The target was a polyketide cyclase from Natrialbaceae.

Target sequence: MSDDRPVAVTLENRLMSNGYYVTDYEETDGGIDLTYEAVSESETVTSHEVGVVVRTVLTIDDEREDWNPGRLEVTSTTTDGSVRGRWHVEASWFRELAGGLSSLEFSERVLETVRTPLEE

Starting nanobody, numbered sequentially along the chain: QVQLQESGGGLVQPGGSLRLSCAASGFTISGKWMSWVRQAPGEGREWVSSIFSVFSFTYYADSVKGRFTIARDNVKNTLYLLMDSLKSDDTAVYYCARGLPDSTEAKSWGQGTQVTVSS

A model of the two together, with the target as the first chain:
């Protein structure tokens, strides 16, 4: 019997283990629209949590040969629902990483997408 | 044709240092978990350290924290383990592996390189 658990369940469980509690998850056009809440001293999303989410998605990708991430849209919130930031990863960036794009350049692209309420 | 080839092992005195290298071919280490795992004579495998290069996550077994440093060079597609303050208990065959933190299982293994810490 193979492991047929949805990617959503695996992603939610692993993010919860890192202190990130998924509150909304949708699949759109092969991509993921994810909202999670965090208990954090930082009022805005940090590069560390961006990295944790990306790492989790890439690890699932590596584990599931029949699944590849599409575009990833992410919203981070406080426990009372206030937005801490939004960011995304283009589907092509995941493919370029697999094709030899450097980890540094990939990470810089993702961090450049981060928008927070304090960066108007 | 995934291959992992370790080098840099040898004989060293207690308190000494070594740098292990692992050249990877057949896949890129970017976006993958890479690990060092060791096996002492007559013992099971022991996870040592892991790195995930995207956003640079590193993890260490308690027994090596503060003494060992895992690193990588994505251009050379090479993993490193910098070992300082070596002790006799560090004597083992060190394996490069495509595997998760705190795990002795892996998708791919190198052949290993011997590290011997002896006066």
């Amino acid at each position: 019997m193979s492991d047929d658990r949805p990617v959503a369940v695996t992603l939610e469980n692993r993010l919860m283990s890192n202190g990130y509690y998924v509150t909304d998850y949708e699949e759109t056009d092969g991509g993921i629209d994810l909202t999670y809440e965090a208990v954090s001293e930082s009022e805005t999303v940090t590069s560390h949590e961006v990295g944790v989410v990306v790492r989790t998605v890439l690890t699932i990708d590596d584990e599931r040969e029949d699944w590849n991430p599409g575009r990833l849209e992410v919203t981070s919130t406080t426990t009372d629902g206030s937005v801490r930031g939004r960011w995304h990863v283009e589907a092509s960036w995941f493919r370029e990483l697999a094709g030899g794009l450097s980890s540094l350049e990939f990470s810089e692209r993702v961090l450049e997408t981060v928008r927070t309420p304090l960066e108007e | 044709q995934v291959q992992l080839q370790e080098s840099g092992g040898g004989l060293v005195q207690p308190g000494g240092s070594l740098r292990l290298s692992c050249a990877a071919s057949g896949f890129t280490i970017s976006g993958k978990w890479m690990s060092w795992v060791r096996q002492a004579p007559g013992e099971g495998r022991e996870w040592v350290s892991s790195i995930f290069s995207v956003f640079s996550f590193t993890y260490y077994a308690d027994s090596v924290k503060g003494r060992f440093t895992i690193a990588r060079d994505n251009v050379k597609n090479t993993l490193y383990l910098l070992m300082d303050s070596l002790k006799s208990d560090d004597t083992a065959v060190y394996y490069c592996a495509r595997g998760l933190p705190d795990s002795t299982e892996a998708k791919s293994w190198g052949q290993g390189t011997q590290v011997t810490v002896s006066s």

All structures and binding effects described here were computed, not measured.

## Variant 1: positions 53, 58 and 99

The swaps S53→D + T58→I + G99→Q together outperformed the starting nanobody in silico, and this variant became the parent sequence. In CDR2, S53 had hydrogen-bonded to the target's S103, whereas the aspartate simply rested against it. The binder's framework residue N74 also lost its hydrogen bond to that serine. Positions 58 (CDR2) and 99 (CDR3) had no lasting contact with the target before or after, so the contacts did not explain the gain, and no single swap could be credited.

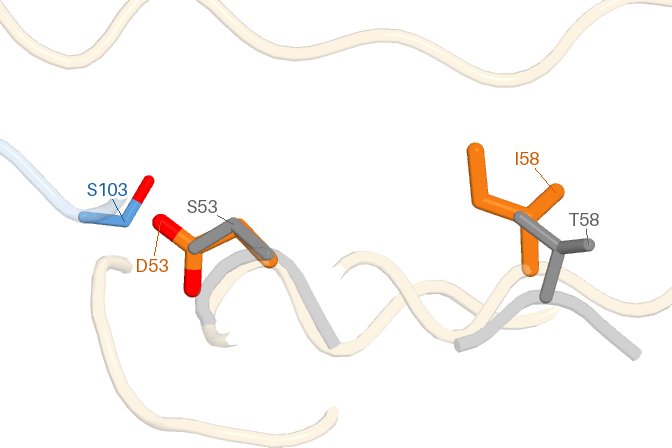
S53→D and T58→I with the target's S103, showing old side chains in gray, new ones in orange and target residues in blue. These views use one predicted model apiece and draw its polar contacts as dashes; only those that persist from model to model count as bonds in the text.

## Variant 2: position 54

V54→Y, in CDR2, was predicted to be severely damaging. The binder's valine had nestled against L58, L97 and F106, a hydrophobic patch on the target's helices. With tyrosine, the nanobody could not be placed reliably. The likely trouble was a large ring with a polar tip in a space suited to a small, nonpolar side chain.

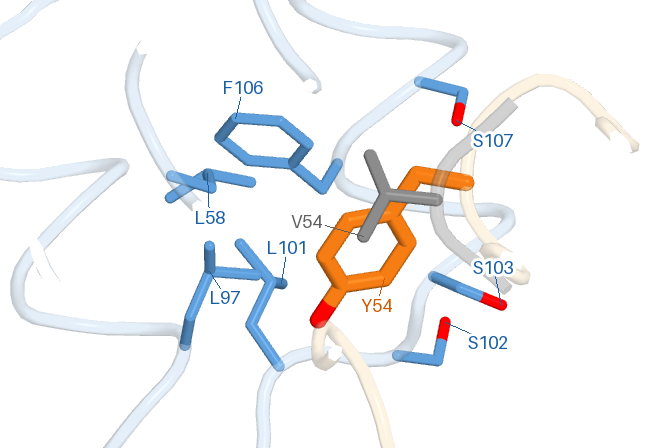
V54→Y among target residues including L58, L97 and F106.

## Variant 3: position 98

The CDR3 swap R98→G ranked worse than the parent sequence. Arginine had formed a salt bridge with the target's D62, and glycine offered no contact in its place. The binder's K32 picked up a salt bridge to the same aspartate, but apparently this did not make up for the loss.

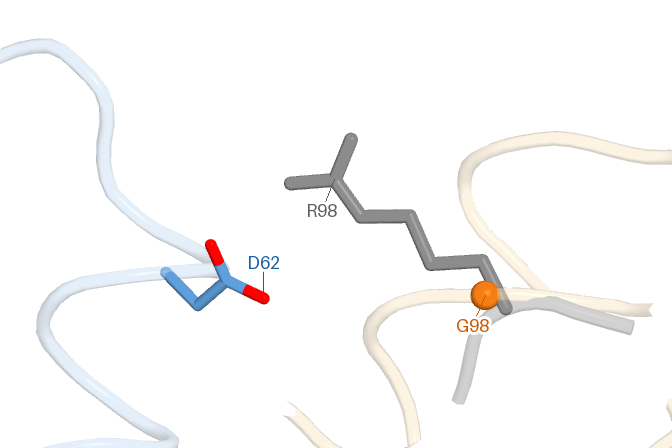
R98→G beside the target's D62.

## Variant 4: position 55

With F55→H in CDR2, the design underperformed badly in silico. Phenylalanine had lain across a broad, mostly nonpolar surface formed by the target's V50, G51, V54, S107, V110 and L111. The histidine variant gave no trustworthy structure of the complex. Histidine is aromatic too, but smaller and much more polar, which probably made it a poor match for this surface.

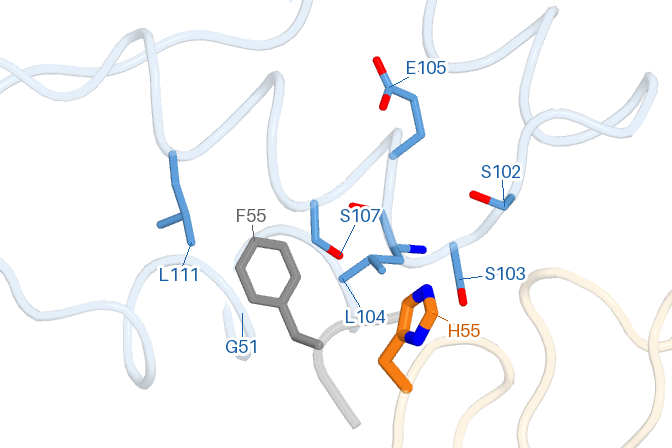
F55→H laid onto the parent's pose, with target residues including G51, S107 and L111.

## Variant 5: position 53

D53→Y ranked far worse than the parent sequence. The tyrosine leaned on the target's S103 much as the aspartate had, so the contacts left the drop unexplained. One possibility was that a bulky ring fitted poorly in this part of CDR2, right beside the binder's V54 and F55.

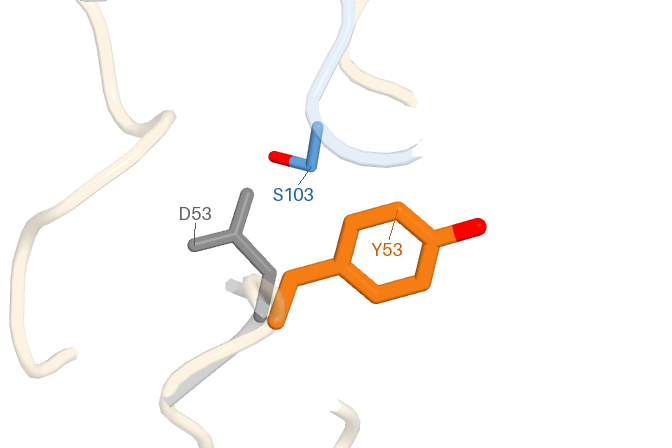
D53→Y next to the target's S103.

## Variant 6: position 32

In CDR1, K32→N was predicted to be very harmful. Lysine had lain against the target's D62, and with asparagine the binding arrangement became uncertain. A long, positively charged side chain is a natural neighbor for an aspartate, and the short, neutral replacement may have lacked both the reach and the attraction.

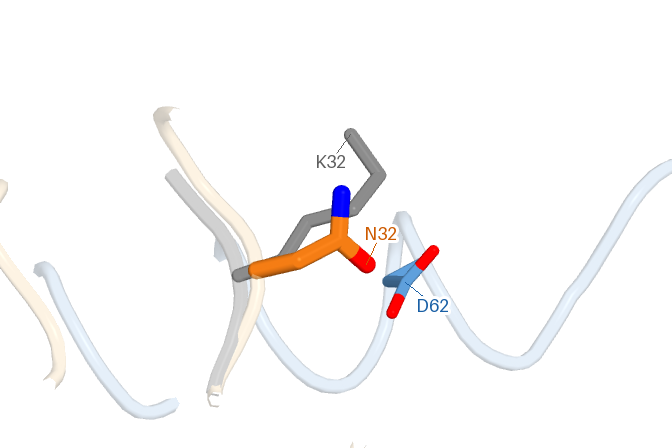
K32→N superimposed on the parent's pose, with the target's D62.

## Variant 7: positions 33, 52 and 55

The combination W33→Y + F52→Y + F55→H ranked far below the parent sequence. W33 in CDR1 had pressed against the target's R55 and T59, F52 in CDR2 against its R55 and L58, and F55 against the surface around its V50 and L111. Although every replacement was aromatic, no dependable pose emerged. F55→H had been very damaging alone, so the tyrosines could not be judged separately.

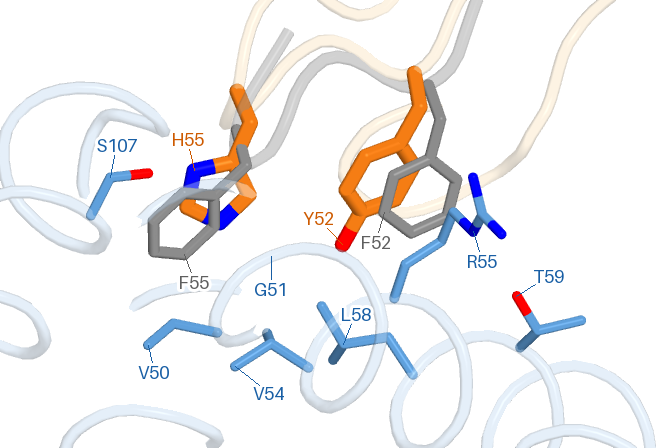
F55→H and F52→Y laid onto the parent's pose, with target residues including V50, R55 and L58.

## Variant 8: position 55

F55→L underperformed the parent sequence by a wide margin in silico. Leucine still touched the target's V50, G51, S107 and L111, and made a backbone hydrogen bond to that serine, but it no longer reached the target's V54 or V110. Taken with the histidine result, this suggested that the site needed both the nonpolar character and the breadth of a phenyl ring.

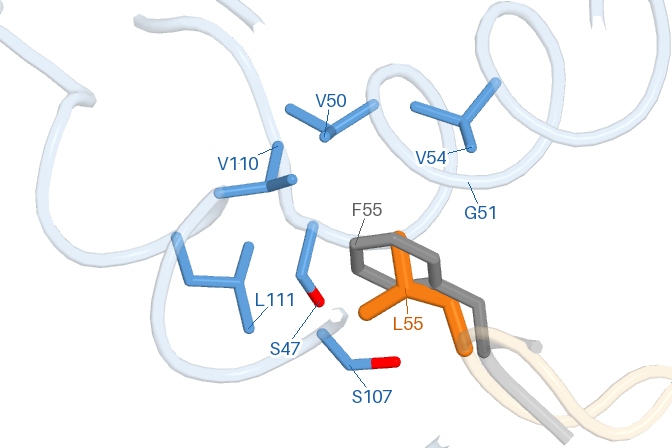
F55→L with target residues including V50, V54, S107, V110 and L111.

## Variant 9: position 53

D53→A was predicted to be tolerated, ranking about level with the parent sequence, which kept its aspartate. Alanine only grazed the target's S103, while the binder's N74 regained its hydrogen bond to that serine and the binder's K107 settled against the target's D62. A negative charge at position 53 therefore seemed dispensable, and the contrast with tyrosine suggested that size mattered more.

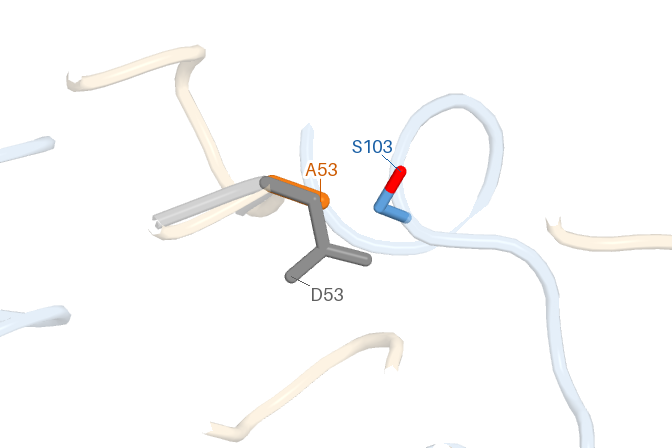
D53→A alongside the target's S103.

## Variant 10: positions 30, 52 and 53

Together, S30→T + F52→I + D53→L were predicted to be highly damaging. S30 in CDR1 had only brushed the target's L97 and S103, F52 had rested on its R55 and L58, and D53 had sat against its S103. The variant had no well-defined position on the target. Losing the ring at 52 or crowding position 53 could have been responsible, but the effects could not be separated.

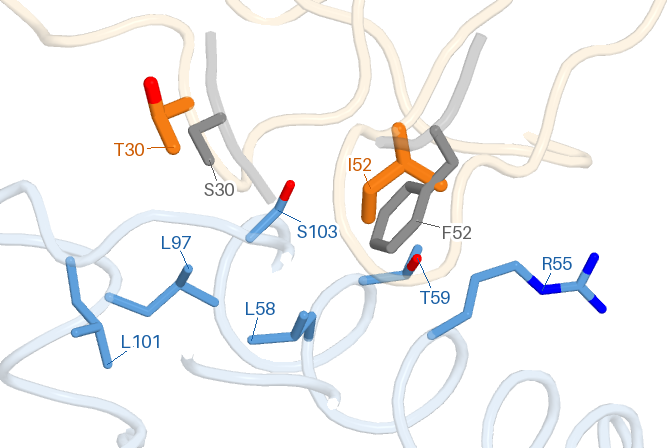
F52→I and S30→T with target residues including R55, L58, L97 and S103.

## Variant 11: position 107

K107→Y, in CDR3, ranked worse than the parent sequence. Lysine had donated a hydrogen bond to the backbone of the target's D62, whereas tyrosine made no consistent contact. A flexible chain ending in a positive charge was presumably better able than a rigid ring to engage this acidic stretch of helix.

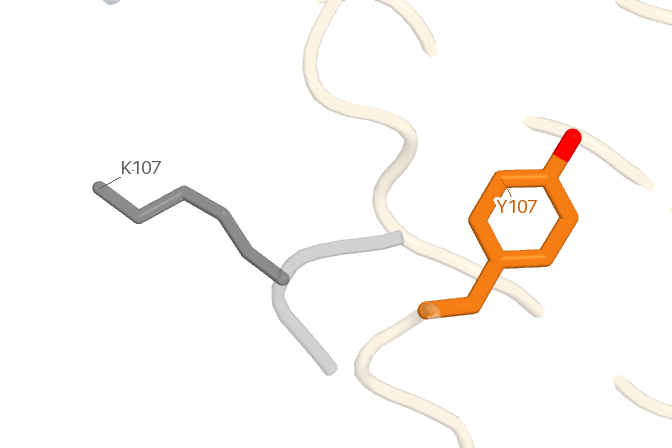
K107→Y with the old binder laid onto the new pose and no target residue close enough to draw.

## Variant 12: position 99

Q99→G, a return to the starting residue, was predicted to be advantageous. Neither residue held a contact with the target, so the contacts offered no explanation, although glycine's backbone freedom may have suited CDR3 next to R98. This variant became the parent sequence, carrying forward S53→D + T58→I.

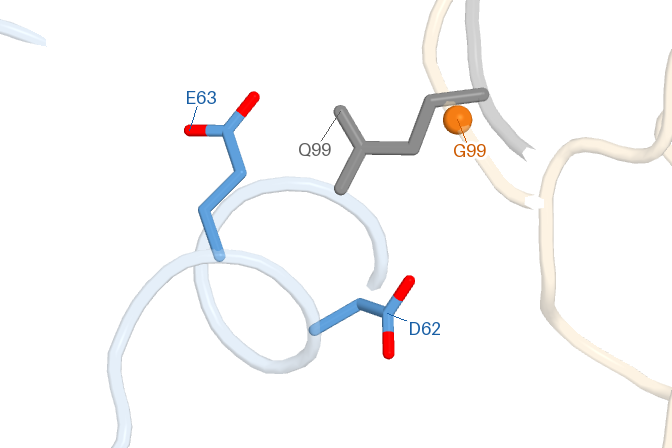
Q99→G with the target's D62 and E63.

## Variant 13: position 52

F52→L ranked far worse than the new parent sequence. Leucine stayed in touch with the target's R55 but lost its L58. Elsewhere, the binder's K32 came away from the target's D62, and the binder's L100 met the target's E63. The flat ring seemed necessary to span the arginine and the leucine, and its loss may have shifted how the neighboring loops sat.

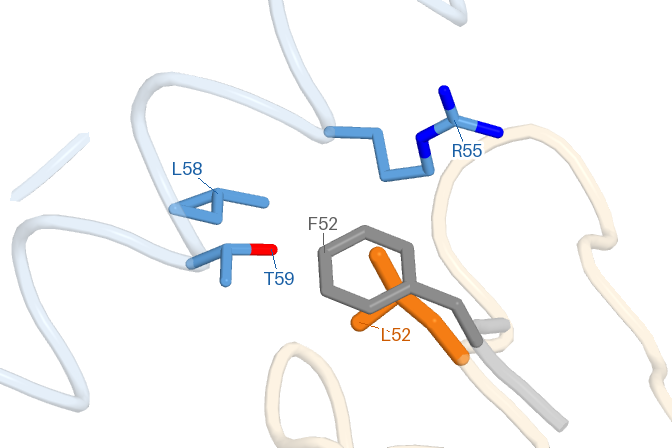
F52→L near the target's R55, L58 and T59.

## Variant 14: positions 52, 54 and 57

The CDR2 swaps F52→D + V54→N + F57→W underperformed heavily in silico. In the parent sequence, F52 had covered the target's R55 and L58, the binder's V54 had met the target's L58, L97 and F106, and F57 had lain over its G51, V52 and R55. The new complex could not be modelled with confidence. Placing polar groups against hydrophobic surface was a plausible cause, while the tryptophan's own effect remained unknown.

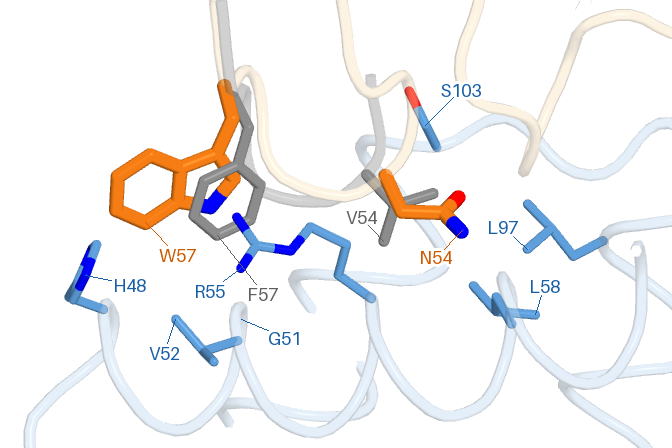
F57→W and V54→N overlaid on the parent's pose, with target residues including G51, V52, R55, L58 and L97.

## Variant 15: position 54

The binder swap V54→E was predicted to be very harmful. Valine's fit against the target's L58, L97 and F106 gave way to an unresolved binding mode. Burying a carboxylate among nonpolar side chains is costly, because it gives up water and gains no partner. Along with the tyrosine result, this pointed to a site that preferred something both compact and hydrophobic.

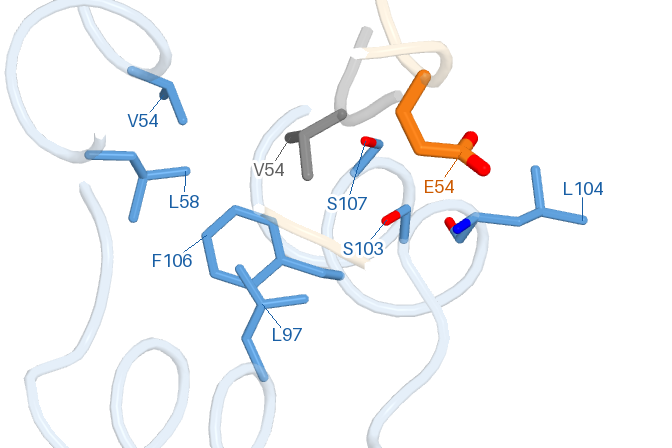
The binder's V54→E amid target residues including L58, L97 and F106.

## Variant 16: position 32

K32→N, now made in the parent sequence carrying G99, again ranked far worse. As before, lysine had rested against the target's D62, and the asparagine variant found no convincing pose. The preference for lysine thus held with either glutamine or glycine at position 99.

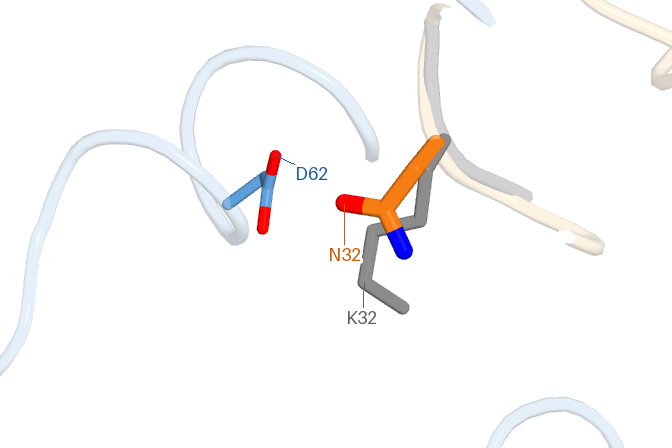
K32→N laid onto the pose of the G99 parent, with the target's D62.

## Variant 17: positions 32, 53 and 98

Combining K32→H + D53→L + R98→N was predicted to be severely damaging. K32 had touched the target's D62 and R98 had formed a salt bridge with it, while D53 in this parent both contacted and hydrogen-bonded to the target's S103. The variant's placement was too uncertain to interpret. Stripping positive charge from around the target's D62 was a likely contributor, in line with the single swaps at 32 and 98, though leucine may have added to the harm.

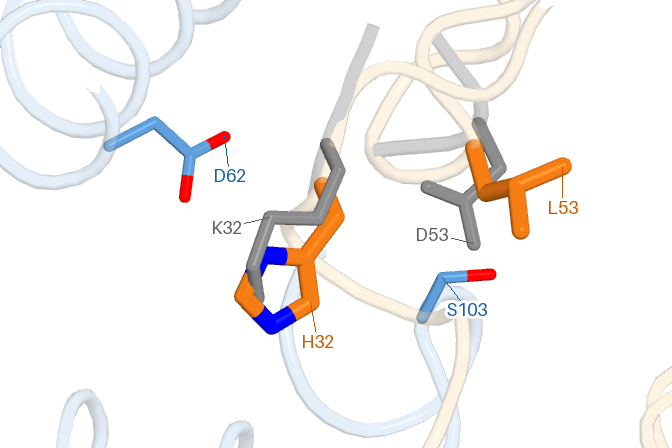
D53→L and K32→H with the target's D62 and S103.

## Variant 18: positions 52, 59 and 100

F52→I + Y59→W + L100→D ranked much worse than the parent sequence. F52 had spanned the target's R55 and L58, Y59 in CDR2 had hydrogen-bonded to that same arginine, and L100 in CDR3 had skimmed the target's T59 and E63. No reliable complex was predicted. The swaps removed a ring and a hydroxyl from around the arginine and put an acid near a glutamate, any of which might have hurt.

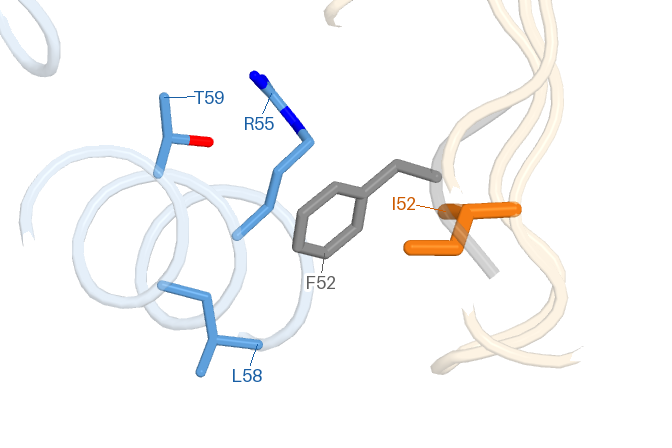
F52→I beside the target's R55, L58 and T59.

## Variant 19: position 30

S30→Q, in CDR1, outperformed the parent sequence in silico and was kept. Serine had made only glancing contact with the target's L97, L101 and S103. Glutamine hydrogen-bonded to the backbone of those residues, formed a further hydrogen bond with the target's S103, and lay against its L97 and S102. The longer side chain probably bridged the gap to this loop and its flanking helix ends, where an amide could act as both donor and acceptor.

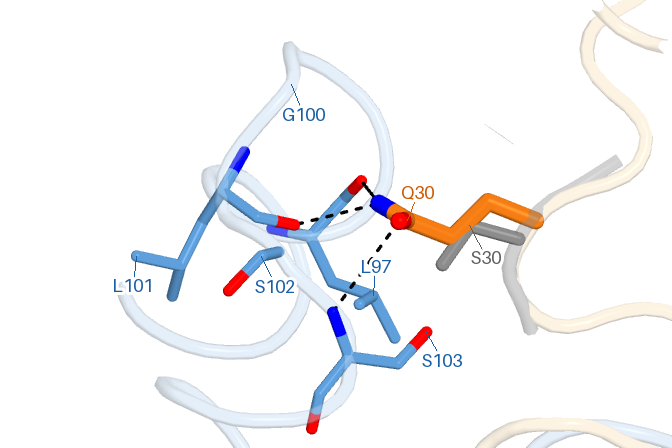
S30→Q with the target's L97, G100, L101, S102 and S103.

## What this target wants from a binder

The best design was variant 19, which carried S30→Q + S53→D + T58→I. It ranked far better than the starting nanobody, and its interface was predicted with confidence.

Final sequence: QVQLQESGGGLVQPGGSLRLSCAASGFTIQGKWMSWVRQAPGEGREWVSSIFDVFSFIYYADSVKGRFTIARDNVKNTLYLLMDSLKSDDTAVYYCARGLPDSTEAKSWGQGTQVTVSS

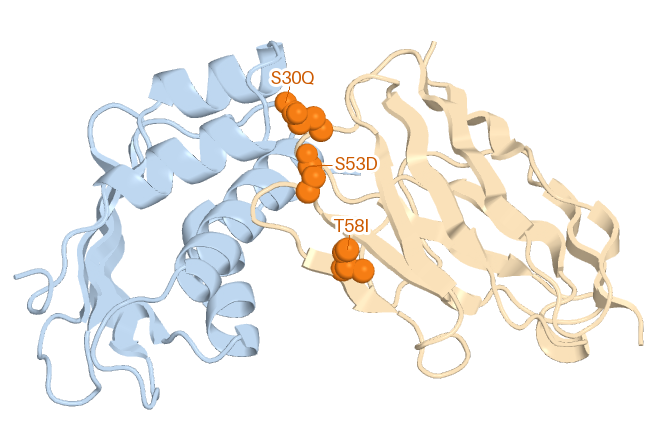
The whole final complex, with the target in pale blue, the binder in pale orange and side chains that differ from the start as orange spheres.

The predictions favored a closely fitted hydrophobic core in CDR2. That meant phenylalanine at binder position 52 to span the target's R55 and L58, a compact valine at 54 for the target's L58, L97 and F106, and phenylalanine at 55 to cover the surface around the target's V50, V54, V110 and L111. The binder's W33, F57 and Y59 surrounded the target's R55, although none of them was changed alone.

Around that core, the predictions favored long polar side chains. The binder's positively charged K32, R98 and K107 gathered at the target's D62, and glutamine at position 30 reached the target's backbone at L97, L101 and S103. Binder position 53 did well with a small residue, either aspartate or alanine, while I58 had no evident role at the interface.

The changes to avoid, as modelled, were shrinking either core phenylalanine to leucine, putting polar or charged groups into the core, placing a bulky ring at 53 or 54, and removing the basic side chains that faced the target's D62.